# Designing a nanobody against a molybdopterin synthase sulfur carrier subunit

The target is the molybdopterin synthase sulfur carrier subunit from Planctomycetota.

Target sequence: MSLPTITIELFGMPRARAGVRELVVSAATVGDALAEVIAKCPTLANVVNADGGLAPQYLLSLDGKRFVSDVSQPLQPGDRLLLLSSDAGG

Starting nanobody, numbered sequentially rather than by an antibody scheme: QVQLVESGGGSVQAGGSLRLSCAASGRTSGILLTAWFRQAPGKERENVAVIKTRDGATYYAESVKGRFTISRDNAKNTVYLQMNSLKPEDTAVYYCAALVLLSGDEDPGDLEMYWGQGTQVTVSS

Backbone model:
Amino acid sequence: MSLPTITIELFGMPRARAGVRELVVSAATVGDALAEVIAKCPTLANVVNADGGLAPQYLLSLDGKRFVSDVSQPLQPGDRLLLLSSDAGG
Amino acid sequence: QVQLVESGGGSVQAGGSLRLSCAASGRTSGILLTAWFRQAPGKERENVAVIKTRDGATYYAESVKGRFTISRDNAKNTVYLQMNSLKPEDTAVYYCAALVLLSGDEDPGDLEMYWGQGTQVTVSS
Repeated sequence: MSLPTITIELFGMPRARAGVRELVVSAATVGDALAEVIAKCPTLANVVNADGGLAPQYLLSLDGKRFVSDVSQPLQPGDRLLLLSSDAGG
Repeated sequence: QVQLVESGGGSVQAGGSLRLSCAASGRTSGILLTAWFRQAPGKERENVAVIKTRDGATYYAESVKGRFTISRDNAKNTVYLQMNSLKPEDTAVYYCAALVLLSGDEDPGDLEMYWGQGTQVTVSS
């Protein structure tokens, strides 16, 4: 079985650091998707903490419908993860 | 720019209710969703509820399903969180957040999160 193809949309500081609006990765879980993002764009290394979880200055939205924080969250083919900076605005 | 101001926090006995308000001002036309997050001492901030602006679709964390209700008054640009059957573990600072689509020449097609200052909710037994 092949890994799901996932789109990571980048906004704010993640978009600026990566220089692209999106990345396509193959990953079965949110944590694996974040690891793939860093492998493709090392300038995004600060997106994860030492334990592999999402760093607190960022937020991850699944399909723009809800926010996810559990790196074990399963992904399905065609899922879109929105990677956002959580420290914009006051 | 969007400003968010929370109100309605306070202290309540377990089993009680509180209603939080989040009033949005500024360039509110781009708000795609409004969310409530909470952060208890020593814990990571967690999403509690979301309401989408266009269709009113909602999402709730499992820990609050059936007890909390998010709603929106579009005419007042205000989102509410009705919290019923409160438990001591609901004690936290509650933050309103808005996901805003930027348009025009600043950064077309980008999204930003805007946050309120937070309001304390304390539930005692």

All structures and changes in binding described here are predictions, and none has been measured.

## The binder's CDR3 loop

What does Asp110Ile do to the starting design, the first template? In the binder's CDR3, Asp110 rests against the target's Phe11 and Arg15 and hydrogen-bonds to the backbone of its Gly12. The mutation is predicted to impair binding severely, and the nanobody can no longer be placed reliably. A branched hydrocarbon probably suits this spot poorly, since it complements neither an exposed backbone nor a positively charged arginine.

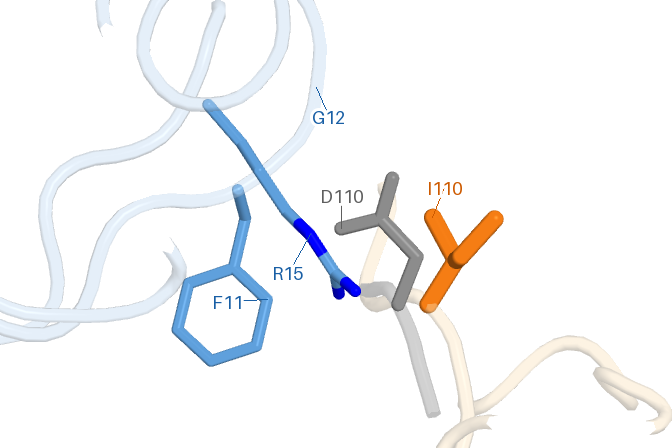
Asp110Ile is shown with the old side chain in gray, the new one in orange, and target residues Phe11, Gly12 and Arg15 in blue. Here and below, any dashes link polar atoms that lie close in one sampled model; the description keeps to bonds found in a majority of the models.

How does Pro108Tyr/Asp110Asn/Glu112Pro fare? Along with Asp110, this trial replaces two CDR3 neighbors: Pro108, which grazes the target's Arg15 and Arg21, and Glu112, which has no consistent partner. The result is a large predicted loss, with no dependable binding geometry. Removing acidic groups near the target's arginines may be costly, and moving a proline may reshape the loop, but these effects cannot be separated.

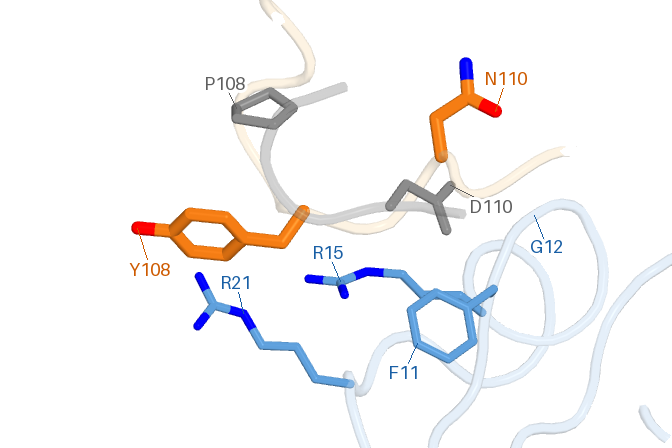
Pro108Tyr and Asp110Asn appear with the target's Phe11, Gly12, Arg15 and Arg21.

What comes of Tyr59Phe/Asp110Lys/Leu111Ile? The binder's Tyr59, in CDR2, lies against the target's Arg66, while Leu111, next to Asp110, meets the target's Phe11 and Leu84. The combination is expected to hurt badly, and its contacts are uncertain. Lys110 could be repelled by the target's Arg15, although the missing hydroxyl at 59 and the altered branching at 111 may also matter.

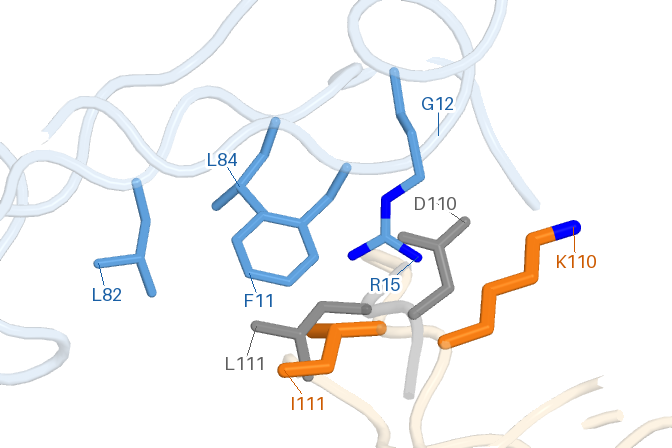
Leu111Ile and Asp110Lys are overlaid on the template's pose, with the target's Phe11, Gly12, Arg15, Leu82 and Leu84.

## The binder's CDR2 loop

What happens with Tyr59Ile alone? It removes the aromatic ring that lies against Arg66 on a target strand. This is predicted to destabilize the complex greatly, leaving no well-defined pose. A flat ring can stack with an arginine's charged end, and the shorter, branched isoleucine is probably a poor substitute.

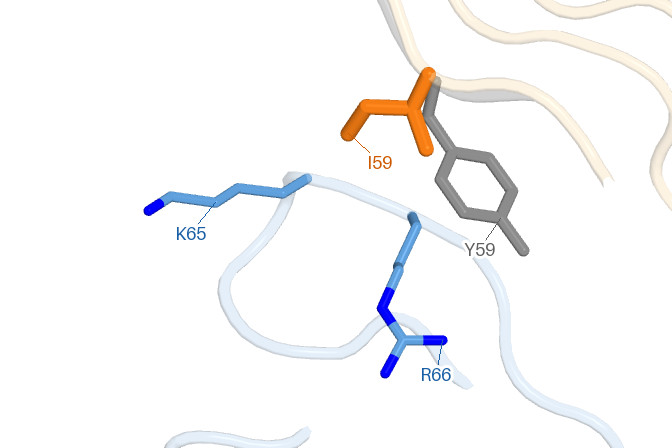
Tyr59Ile is overlaid on the template's pose beside the target's Lys65 and Arg66.

How does the complex respond to Lys52Gln? In CDR2, Lys52 makes only glancing contact with the target's Gly64. The mutation is predicted to improve binding, and it enters the template.

Gln52 now lies against the target's Lys65, as does Leu33 of CDR1. Elsewhere, the binder's Asp110 loses its contact with Phe11 and its hydrogen bond to Gly12, and Leu111 parts from the target's Leu84. Removing a positive charge near the target's Lys65 and Arg66 may relieve enough repulsion to outweigh those losses.

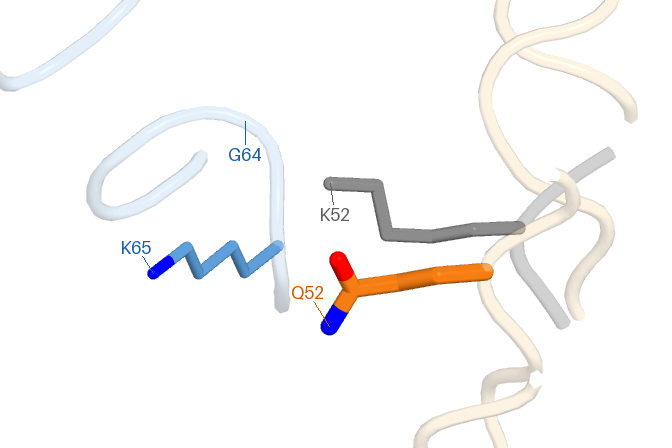
Lys52Gln is shown with the target's Gly64 and Lys65.

## CDR3 and the neighboring loops

What is the effect of Glu106Ser/Gly109Ser/Leu111Met, all in CDR3? Glu106 brushes the target's Arg21, Gly109 skims its Phe11 and Arg15, and Leu111 sits against that same phenylalanine. A large predicted loss follows, and no trustworthy pose emerges. The lost charge, a less flexible backbone at 109 or a poorer hydrophobic fit at 111 could each contribute.

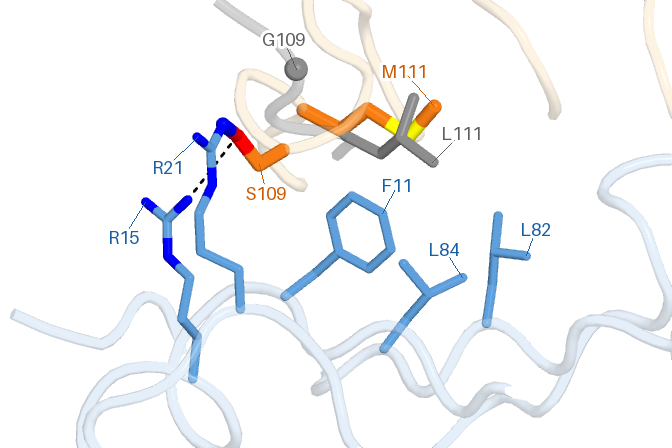
Leu111Met and Gly109Ser appear with the target's Phe11, Arg15, Arg21, Leu82 and Leu84.

Where does Gln52Leu/Leu99Phe/Leu111Pro lead? The binder's Gln52 touches the target's Lys65, while Leu99 and Leu111 of CDR3 touch the target's Leu84 and Phe11, respectively. The trial is predicted to impair binding heavily, with no clear arrangement of the partners. Proline may distort CDR3, phenylalanine may crowd Leu84, and leucine gives up the amide at 52, but no single cause is isolated.

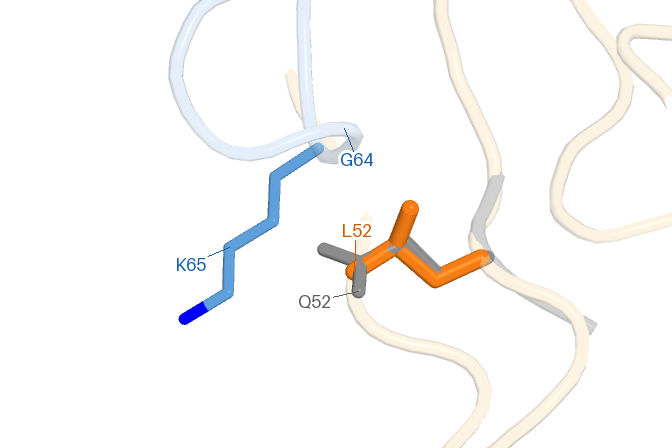
Gln52Leu is overlaid on the template's pose near the target's Gly64 and Lys65.

What about Ala35Leu/Val50Arg/Glu106Asp? The target's Phe67 is in close contact with Val50 of CDR2 and light contact with Ala35 of CDR1, while Glu106 of CDR3 just reaches the target's Arg21. Together these mutations are expected to hurt a great deal, and the pose becomes uncertain. Larger side chains may crowd Phe67, and Arg50 would bring positive charge toward the target's Lys65 and Arg66. The shorter acid at 106 could also play a part.

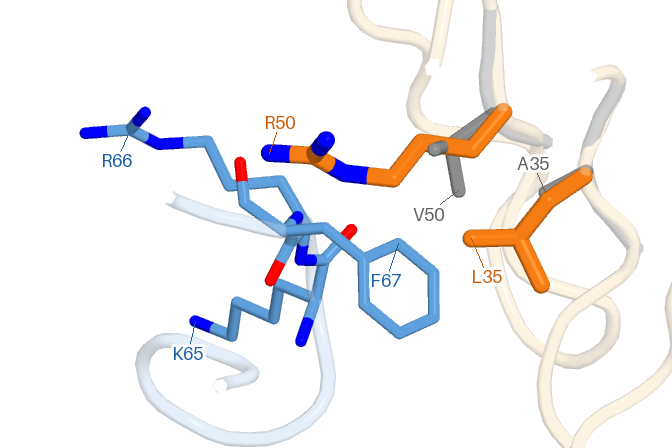
Val50Arg and Ala35Leu are overlaid on the template's pose, with the target's Lys65, Arg66 and Phe67.

What does Asp107Asn do by itself? Asp107, in CDR3, forms salt bridges with the target's Arg15, on a helix, and Arg21, in a loop. The mutation is predicted to destabilize the complex strongly, and no reliable placement is found. Asparagine has nearly the same shape without the charge, which suggests that CDR3, as it stands in this template, depends on that negative charge.

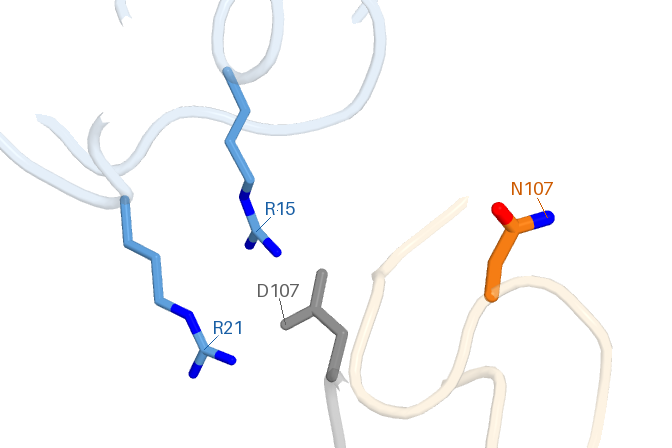
Asp107Asn is overlaid on the template's pose beside the target's Arg15 and Arg21.

## Around the target's Arg66 and Phe67

How does Tyr59Trp fare? The binder's Tyr59 still rests against the target's Arg66. The mutation brings a predicted gain and joins Lys52Gln in the template.

Trp59 keeps the arginine contact. The binder's framework residue Asn47 gains a hydrogen bond to the target backbone at Phe67, and Asp110 regains its bond to Gly12, while the binder's Leu33 and Gln52 leave the target's Lys65. Given the isoleucine result, a plausible reading is that Arg66 favors an aromatic face, and tryptophan offers a broader one.

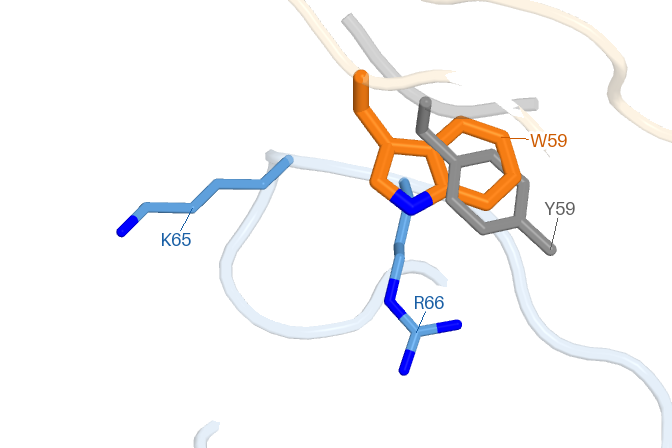
Tyr59Trp is shown with the target's Lys65 and Arg66.

What follows from Met113His? Met113, in CDR3, nestles against the target's Leu59 and Phe67, both on strands. The predicted loss is large, and the new contacts cannot be read with confidence. Flexible, nonpolar methionine probably molds to this hydrophobic patch in a way that a rigid, polar ring cannot.

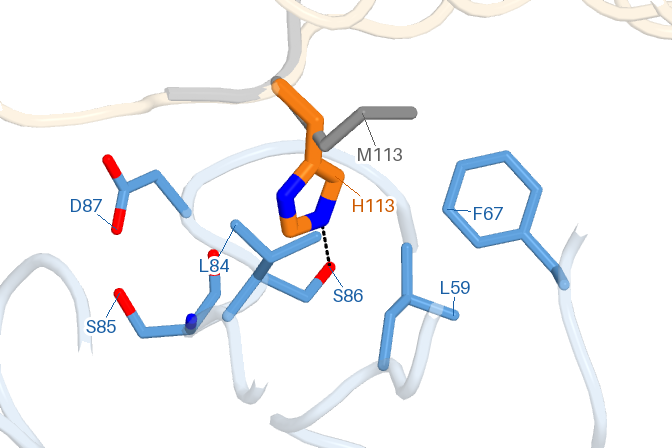
Met113His appears with the target's Leu59, Phe67, Leu84, Ser85, Ser86 and Asp87.

How does Val50Gln affect the interface? The binder's Val50 presents a small hydrophobic surface to the target's Phe67. Replacing it is predicted to impair binding sharply.

Gln50 touches the target's Arg66 and Phe67 and hydrogen-bonds to the latter's backbone. The binder's Leu33 and Gln52 return to Lys65, and its Ala35 closes on Phe67. However, the binder's Asn47 loses both its packing and its hydrogen bond with Phe67, and Gln52 loses a hydrogen bond to the target's Gly64 backbone. The longer polar side chain may displace better interactions than it supplies, and burying it may carry a further cost.

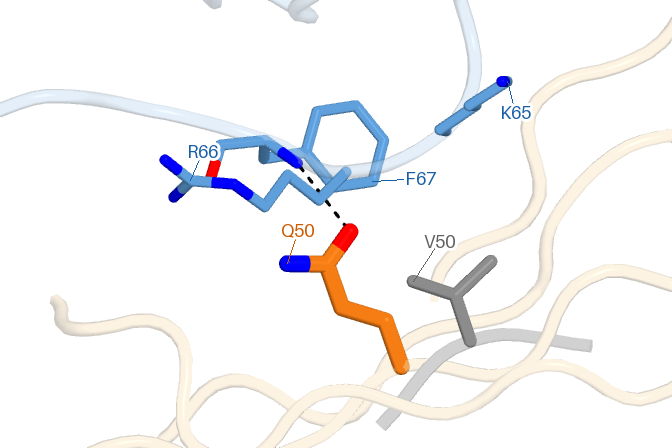
Val50Gln is shown with the target's Lys65, Arg66 and Phe67.

## Along CDR3 and CDR1

What comes of Ser103Asp/Asp107Asn/Glu112Tyr? Within CDR3, Ser103 has no lasting target contact, Asp107 pairs with the target's Arg15 and Arg21, and Glu112 now grazes the target's Ala88. The combination is expected to help, and all three mutations pass into the template.

Neither Asp103 nor Asn107 holds a persistent contact, and Tyr112 only brushes the target's Asp87, so the contacts do not explain the gain. Asp107Asn alone gives a large predicted loss in an earlier template, so its effect appears to depend on context. The accompanying mutations, or the Trp59 now present, may compensate for the missing salt bridges.

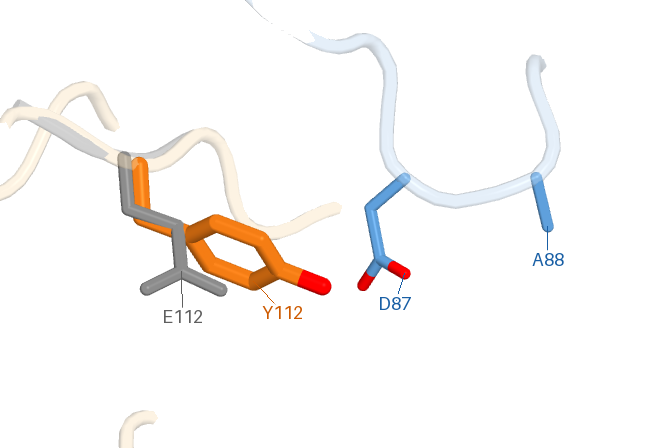
Glu112Tyr appears with the target's Asp87 and Ala88.

What happens with Leu111Asn? In this template, the binder's Leu111 contacts the target's Phe11 and Leu84. The mutation is predicted to destabilize the complex severely.

The nanobody shifts, leaving Asn111 in faint contact with the target's Asp87. The binder's Met113 picks up Leu84, but its Gln52 and Asp110 lose their hydrogen bonds to the target backbone at Gly64 and Gly12. Leucine probably acts as a hydrophobic anchor that keeps other parts of the interface aligned.

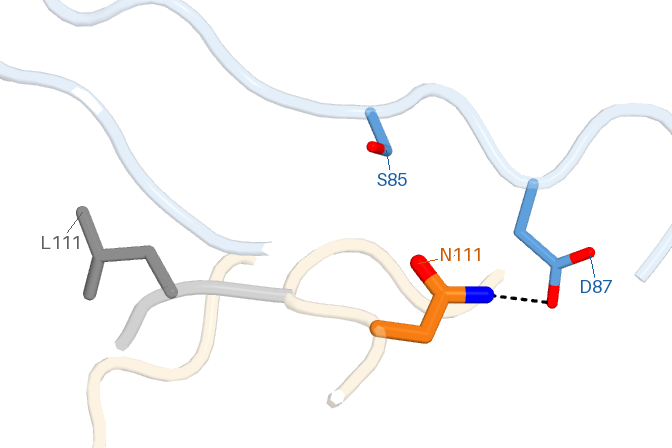
Leu111Asn is shown with the old binder overlaid on the new pose, beside the target's Ser85 and Asp87.

What does Gly109Gln do? Gly109, in CDR3, lies just within reach of the target's Phe11 and Arg15. Predicted binding is essentially unchanged, so the template keeps glycine. Gln109 makes a backbone hydrogen bond with the target's Arg15, but an exposed bond may add little, because water can serve as a partner too.

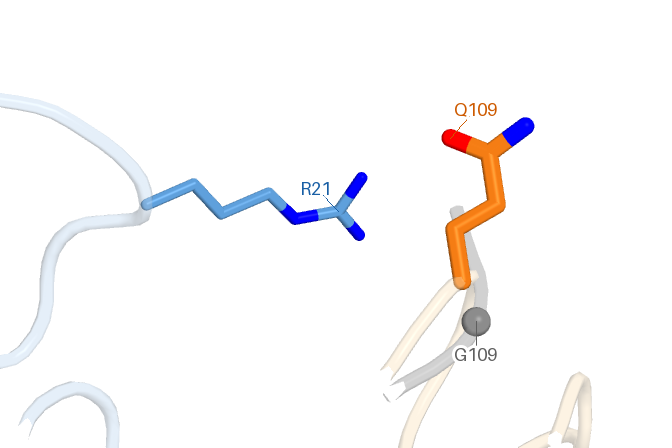
Gly109Gln is shown with the target's Arg21.

How does Ala35Gln fare? The methyl group of Ala35, in CDR1, lightly touches the target's Phe67. The mutation is expected to hurt greatly, and the nanobody has no settled position. There is probably too little room beside the ring for a long, polar side chain.

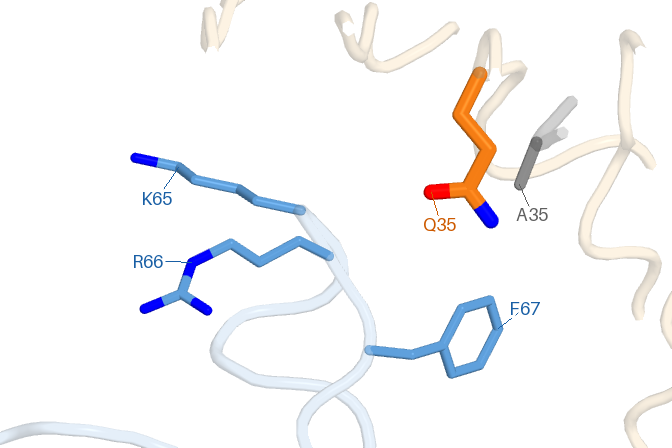
Ala35Gln appears with the target's Lys65, Arg66 and Phe67.

## The interface as a whole

The best design overall carries Lys52Gln/Tyr59Trp/Ser103Asp/Asp107Asn/Glu112Tyr. It shows a large predicted gain over the start, and its interface is modelled with confidence.

Final sequence: QVQLVESGGGSVQAGGSLRLSCAASGRTSGILLTAWFRQAPGKERENVAVIQTRDGATWYAESVKGRFTISRDNAKNTVYLQMNSLKPEDTAVYYCAALVLLDGDENPGDLYMYWGQGTQVTVSS

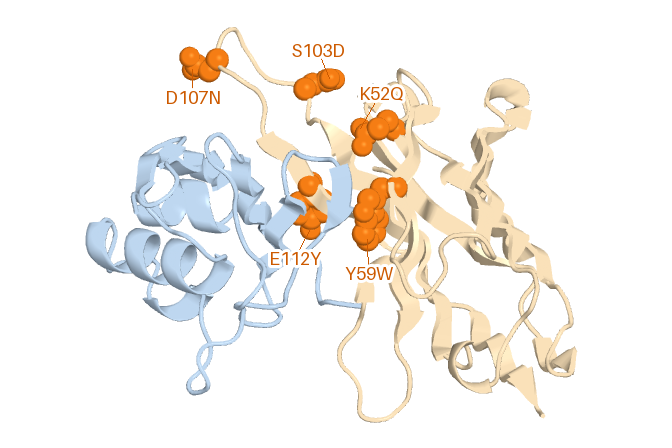
The whole final complex has the target in pale blue and the binder in pale orange, with side chains that differ from the start as orange spheres.

What does this target want from a binder? The predictions favor close hydrophobic cover for its Phe67, Leu59, Leu84 and Phe11. The binder's Leu33, Phe37, Asn47 and Met113 surround Phe67, and its Met113 and Trp115 cover Leu59. Its Leu99 and Leu111 meet Leu84, with Leu111 also reaching Phe11. Framework residues 37, 47 and 115 thus share the work with the loops.

Around that core, the predictions favor a broad aromatic ring at binder position 59, facing the target's Arg66, and neutral glutamine over lysine at 52. The binder's Asn47, Gln52 and Asp110 supply hydrogen bonds to the target backbone at Phe67, Gly64 and Gly12, respectively.

They disfavor polar replacements at binder positions 50, 111 and 113, a long side chain at 35, and isoleucine at 59 or 110. Added positive charge near the target's lysine and arginines also looks unfavorable, though much of that evidence comes from combined mutations. Neutralizing the binder's Asp107 is favored only in the company of other changes, and a new hydrogen bond does not by itself promise a predicted gain.